Substitutions in a nanobody designed against a Methylobacterium protein

The target was a Methylobacterium protein of unassigned function: MAPSGPAAAICPHRFSRWAWSEGLRAGQTVALLVQDLGQAEAMRLGLVRLGLRVVCLDCAGRGQALADSLSQSDAALVVVDTNLADVYAGLMGRLASYPAVWWNGPGADYASLDLALAEQA

The starting nanobody, numbered sequentially along its chain, was: EVQLVESGGGLVQPGRSLTLSCAASGFNLREAFGGWYRQAPGKQRELVAAIVLGVTYYADSVKGRFTISRDNAKNSIYLQMNSLRPEDTALYYCAAGPPRMLSRDLYWGQGTQVTVSS

Backbone model:
Amino acid sequence: MAPSGPAAAICPHRFSRWAWSEGLRAGQTVALLVQDLGQAEAMRLGLVRLGLRVVCLDCAGRGQALADSLSQSDAALVVVDTNLADVYAGLMGRLASYPAVWWNGPGADYASLDLALAEQA
Amino acid sequence: EVQLVESGGGLVQPGRSLTLSCAASGFNLREAFGGWYRQAPGKQRELVAAIVLGVTYYADSVKGRFTISRDNAKNSIYLQMNSLRPEDTALYYCAAGPPRMLSRDLYWGQGTQVTVSS
């Protein structure tokens, strides 16, 4: 049996439906702190379909530089990989405003994209 | 209505310990990130410790001395402060990430004063 591949595939259509159900509308910005390029691209495609702006954050970034990027994006929502939770925690206190946070990947028991996307038709 | 109520501040001598408590109501703390911040006179508010998705983060100045924890049954977060120094003197705030995605502001408590002095 082949080992599990990288991060789970994202369906752009399901991602669009999730984003719409969360109240995101054209002209708003979503930031992505997502390491897997395939996932990030699928998310971007789903968001752009709704007329949303997308900012891809540097997953190697930390501290004030990362916080500035997120603040400057004026994102309404940020998608964060669960394995970057410690990086995101380090931004608390450095942001100009605090977007809604949704978690991508295993280990989240609230605001979990894995669970929310499984529920989209 | 969301409320965060801090307690446990006071005047202590250097080297002593304090435990700060923050009780949340109006939302479930397990569904948000939580943190402790402090503001000394004339300084900007700074993050002291945060708990996000069960992962803890500490400012370098407090690593090894302070511990953040969460008690989901009591819907509370705590800051155990050991080996206190005069530099830890500040107004300490509990903060929680927005309980739902419609708000872009942290909710803040009113603060509890910690004074470390001989």

All structures and effects on binding described here were computed, not measured.

Predicted binding by the F33V mutant resembled that of the starting design, which remained the incumbent. In CDR1, F33 lay against target M92, and the smaller valine kept that contact while also meeting target Y88. A branched aliphatic side chain apparently served this hydrophobic patch about as well as an aromatic ring.

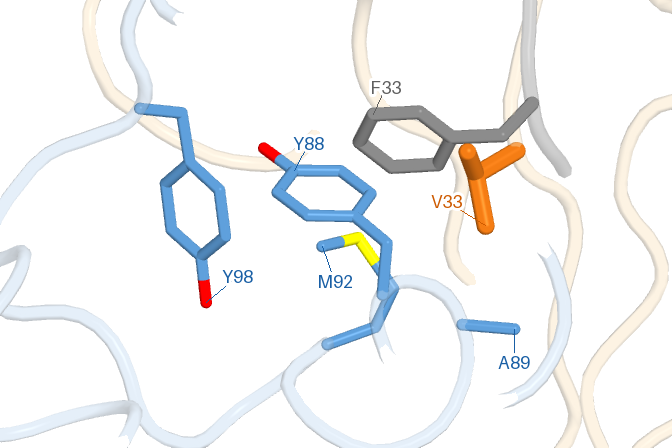
F33V beside target Y88, A89, M92 and Y98, with the old side chain in gray, the new one in orange and target residues in blue. These views use one predicted model apiece and draw its polar contacts as dashes; the discussion ignores those that don't recur across predictions.

In our computational screen, D105S was predicted to leave binding essentially unchanged, and it was not kept. Aspartate and serine at this CDR3 position both only grazed target Y98, suggesting that the charge mattered little there. Elsewhere, binder R100 gained a contact with target Y110.

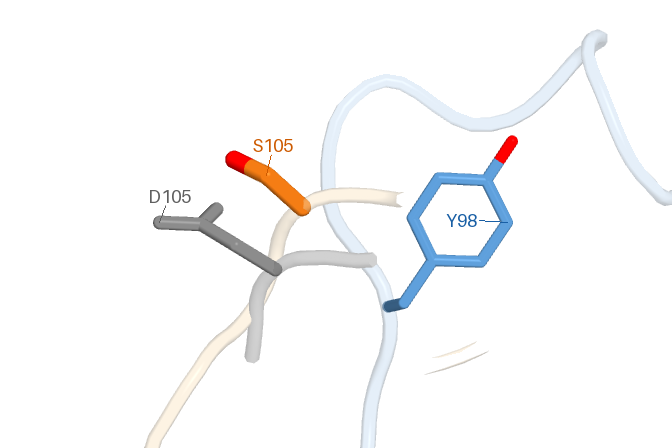
D105S shown with target Y98.

In terms of predicted binding, L53D was a step backward from the incumbent. The CDR2 leucine nestled among target T82, A85, W103, A108 and Y110, whereas aspartate retained only W103 and Y110. A short, charged side chain that is costly to strip of water was probably a poor match for this largely nonpolar surface.

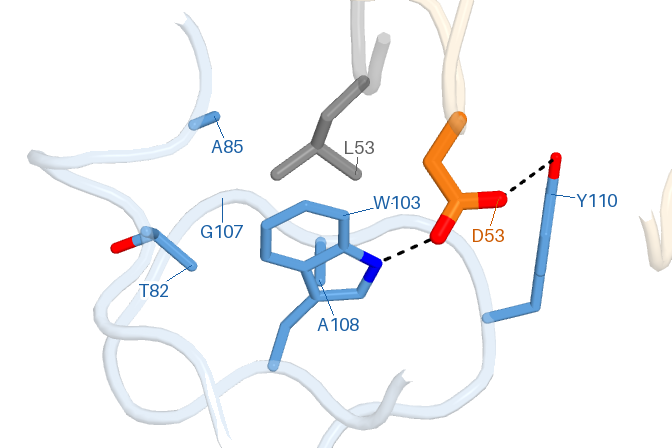
L53D among target T82, A85, W103, A108 and Y110.

L106D, within CDR3 of the binder, strongly disfavored modelled binding to the target. Leucine had rested against the ring of target Y98. The mutant could not be placed on the target with confidence, so its contacts were unknown, but trading a hydrophobic partner of that ring for a carboxylate plausibly removed an important support.

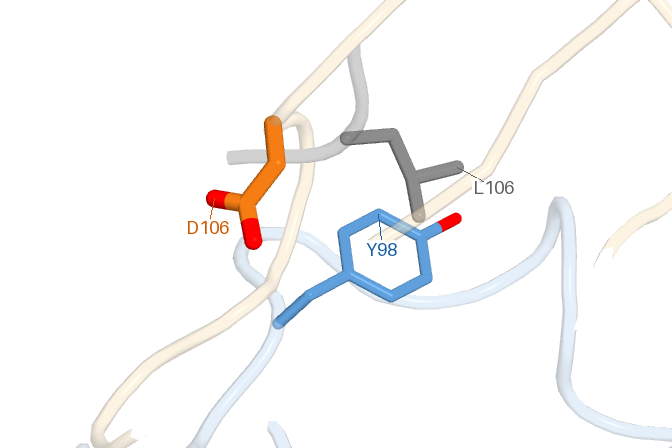
L106D near target Y98, with the mutant laid onto the earlier design's pose.

Predicted binding by the P99L mutant surpassed that of the incumbent, and the substitution was carried forward. The CDR3 proline had made no consistent contact with the target. Leucine packed against target V101 and Y110, and its backbone formed a hydrogen bond with that of V101. Proline lacks an amide hydrogen and restricts the chain, so replacing it may have let the loop pair with this target strand while adding hydrophobic contact. Binder F33, V52 and R100 also gained contacts with target Y98, A85 and Y110, respectively, while binder R104 lost its hydrogen bonds to target A75, S97 and Y98.

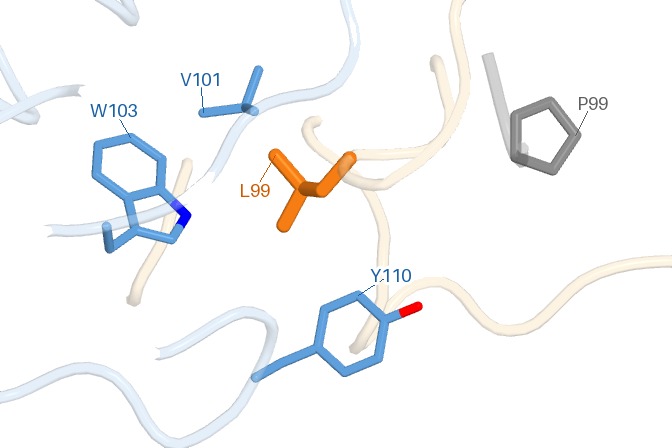
P99L with target V101, W103 and Y110, the old binder laid onto the new pose.

Our screen predicted that R104G would greatly weaken binding relative to the new incumbent. By then this CDR3 arginine only brushed target A96, S97 and Y98. Glycine made a backbone hydrogen bond with target Y98, but binder S103 lost its own to that residue, and binder A50 and V52 lost contact with target A89 and A85, respectively. Since the arginine side chain made so little contact, the likelier cause was glycine's flexibility unsettling the loop.

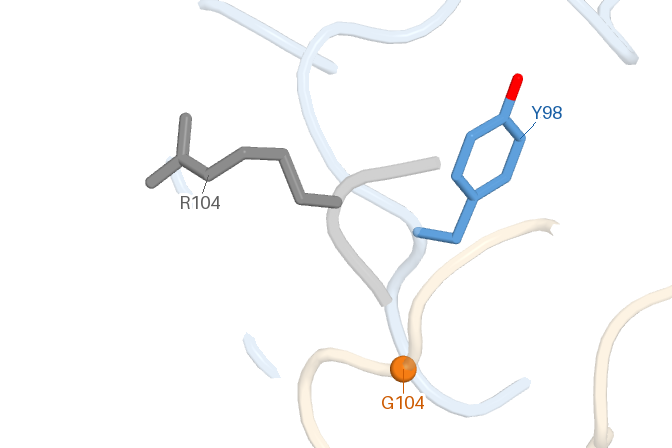
R104G at target Y98, with the old binder superimposed on the new pose.

For computed binding, V55A was an improvement, and the mutant carrying P99L+V55A became the incumbent. Like valine, alanine at this CDR2 position sat against A85 and D86 on a target helix. Nearby, binder L53 picked up contacts with target T82 and A85, so the smaller side chain may have allowed the loop to settle closer.

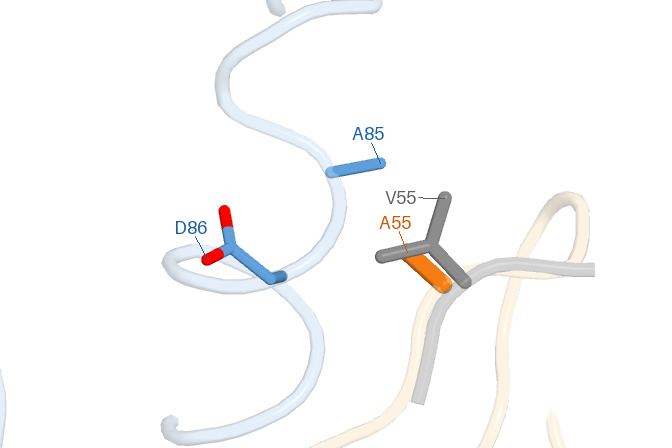
V55A facing target A85 and D86.

Within the binder's CDR3, S103N was predicted to disfavor binding. Serine had formed a main-chain hydrogen bond with the backbone of target Y98. Asparagine lost it and only skimmed target A75, A76, Y98 and P99. Although the bond did not involve the side chain, a bulkier residue may have kept the two backbones from meeting.

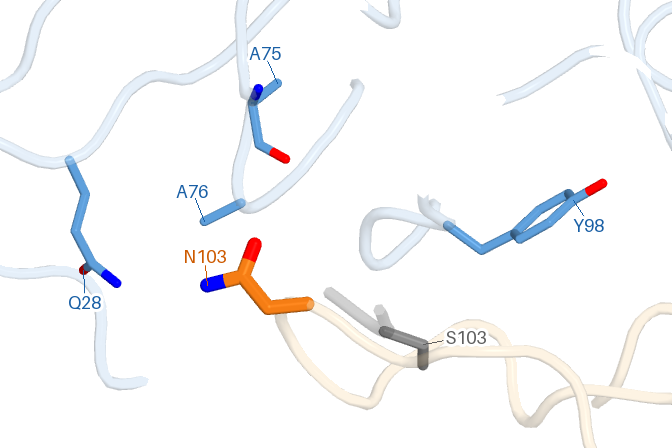
S103N with target Q28, A75, A76 and Y98, the old binder laid onto the new pose.

Modelled binding by the V52T mutant trailed that of the incumbent. Threonine kept the CDR2 valine's contacts with target A85, A89 and W103, and binder L99 gained one with W103 as well, so lost contacts did not explain the result. The two side chains have nearly the same shape, which pointed to the cost of placing a hydroxyl against a nonpolar patch.

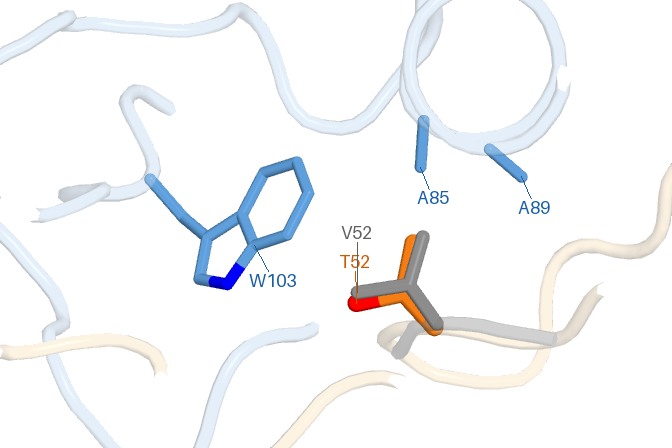
V52T against target A85, A89 and W103.

In the screen, R100I was predicted to make little difference to binding, and the incumbent stayed. This CDR3 arginine formed a salt bridge with target E22 and lay along target W102, Y110 and A111. Isoleucine kept only Y110, which binder L53 now also reached. The salt bridge may have been worth less than it appeared, as is common when water competes for both charges.

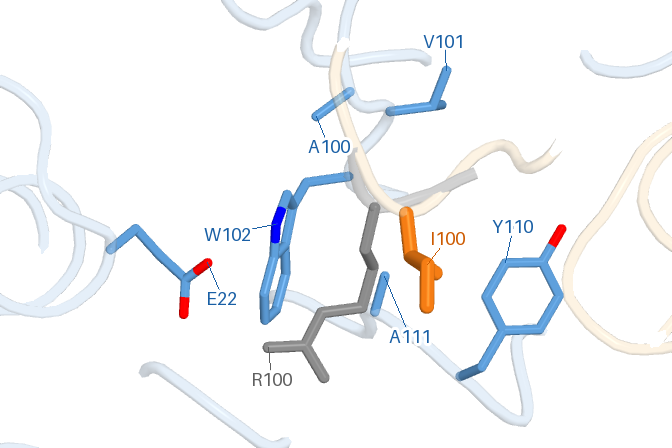
R100I with target E22, W102, Y110 and A111.

In terms of expected binding, R100F was neither a gain nor a loss. Phenylalanine gave up the arginine's salt bridge and packing and made only glancing contact with target A100. Meanwhile binder F33, L53 and L106 gained contacts with target Y88, Y110 and M92, respectively. Either these compensated or the side chain at binder position 100 contributed little. Arginine was retained.

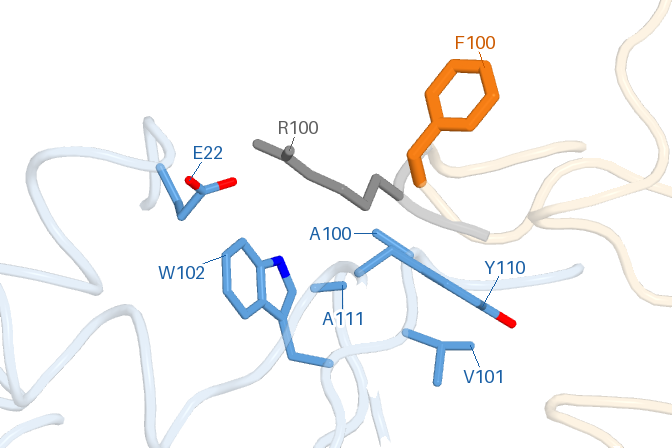
R100F near target E22, A100, W102 and Y110.

The CDR2 substitution V52I disfavored predicted binding to the target. Valine had touched target A85, A89 and W103, while isoleucine kept the last two and exchanged A85 for Y88. Because the side chain stayed hydrophobic, its extra carbon probably disturbed a close fit. Together with V52T, this suggested a site sensitive to both size and polarity.

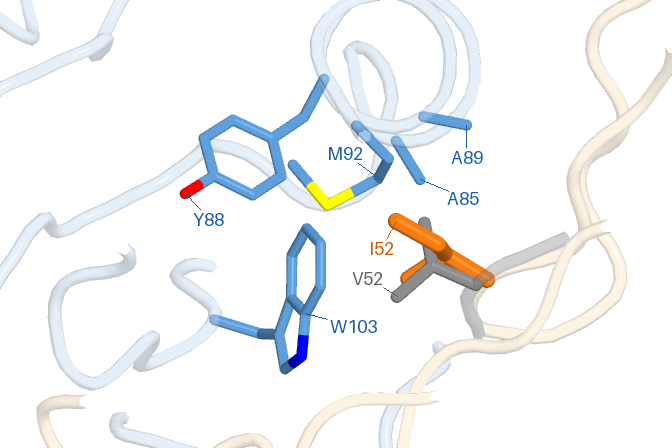
V52I among target A85, Y88, A89, M92 and W103.

Computed binding by the R104T mutant was similar to that of the incumbent, which was kept. The CDR3 arginine made only marginal contact with target D74, A96 and S97, and threonine was just as loosely engaged with target A96, S97 and Y98. The positive charge thus seemed dispensable, supporting the idea that R104G had suffered from glycine's effect on the backbone.

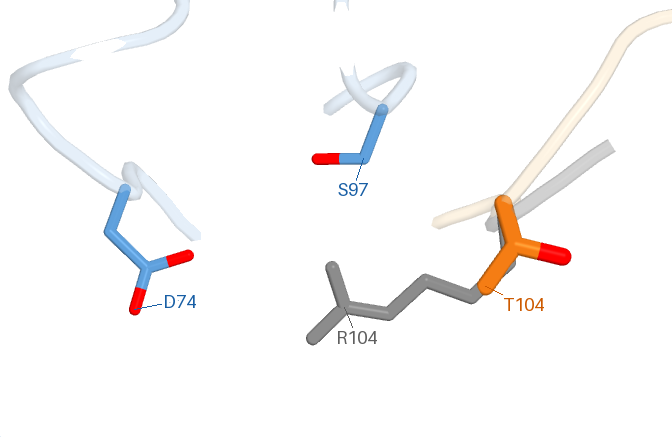
R104T beside target D74 and S97.

Our calculations predicted that L102P would leave binding about the same, and it was not adopted. The CDR3 leucine lightly brushed target A75, A76 and the stretch from S97 to A100, whereas proline settled against target P99. The loop seemed to tolerate a rigid residue here, though the new contact brought no clear benefit.

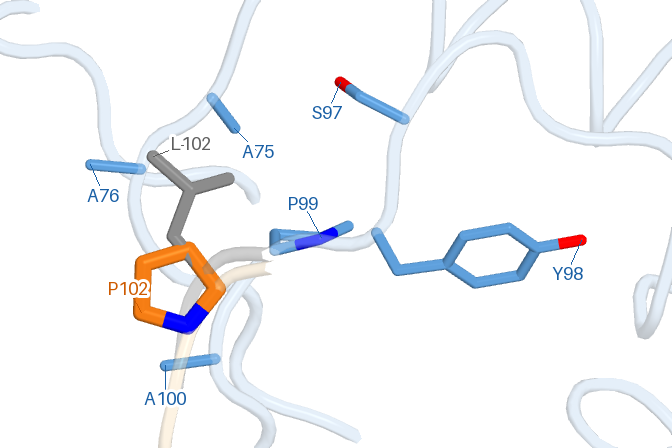
L102P with target A75, A76, S97, Y98, P99 and A100.

For modelled binding, Y57H was neither better nor worse than the incumbent, and tyrosine stayed. Both CDR2 side chains lay against A89 and G90 of the target helix. Such small residues leave a fairly flat surface, which either ring could presumably cover.

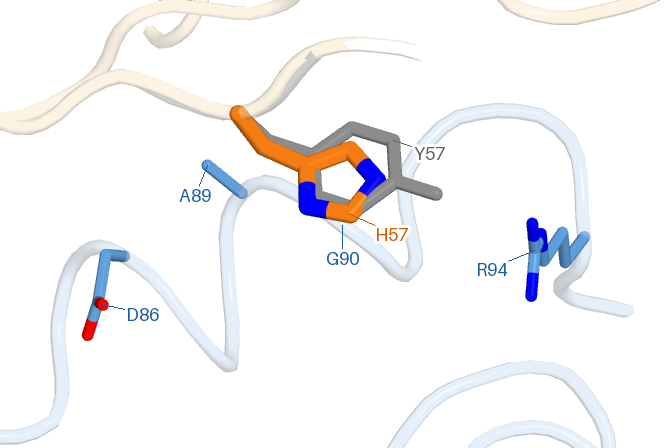
Y57H alongside target D86, A89, G90 and R94.

L106Y in CDR3 was predicted to disfavor binding strongly. Tyrosine packed against target Y98 as leucine had, so the contacts did not account for the large drop. Taken with L106D, the result suggested that this position needed leucine's shape and nonpolar character, which neither a carboxylate nor a larger phenol ring supplied.

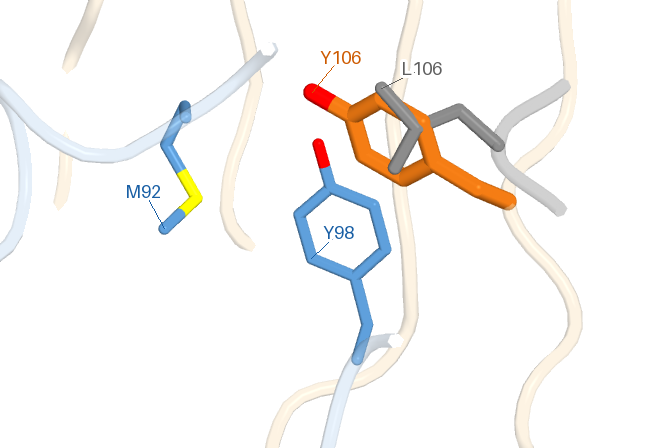
L106Y with target M92 and Y98.

The best design overall carried P99L+V55A. It was predicted to bind far better than the starting nanobody, and its interface was modelled with confidence.

Its sequence was: EVQLVESGGGLVQPGRSLTLSCAASGFNLREAFGGWYRQAPGKQRELVAAIVLGATYYADSVKGRFTISRDNAKNSIYLQMNSLRPEDTALYYCAAGPLRMLSRDLYWGQGTQVTVSS

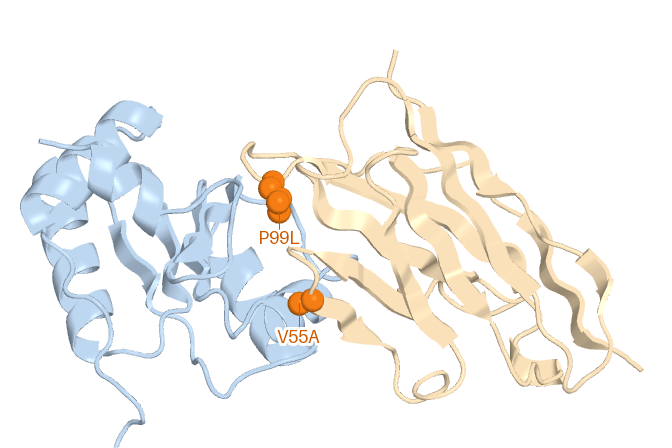
The whole final complex, with the target in pale blue, the binder in pale orange and the side chains changed by P99L+V55A as orange spheres.

On this target, the predictions favored a CDR3 that combined backbone pairing with hydrophobic packing. Binder L99 hydrogen-bonded to the target strand at V101 and covered V101 and Y110, the small binder S103 paired with the backbone of target Y98, and binder L106 lay against that same tyrosine. In CDR2, they favored closely sized nonpolar side chains facing target W103 and the helix around A85 and A89: valine at binder position 52, leucine at 53 and the smaller alanine at 55. The salt bridge from binder R30 to target D109, and the framework contacts of Y37 and L47 around target G90 to G93, were also present but were never tested.

The predictions were tolerant of the substitutions tried at binder positions 33, 57, 100, 102 and 105, and of threonine at 104. They argued against aspartate at 53, added polarity or bulk at 52, proline at 99 and asparagine at 103, and most strongly against glycine at 104 and aspartate or tyrosine at 106.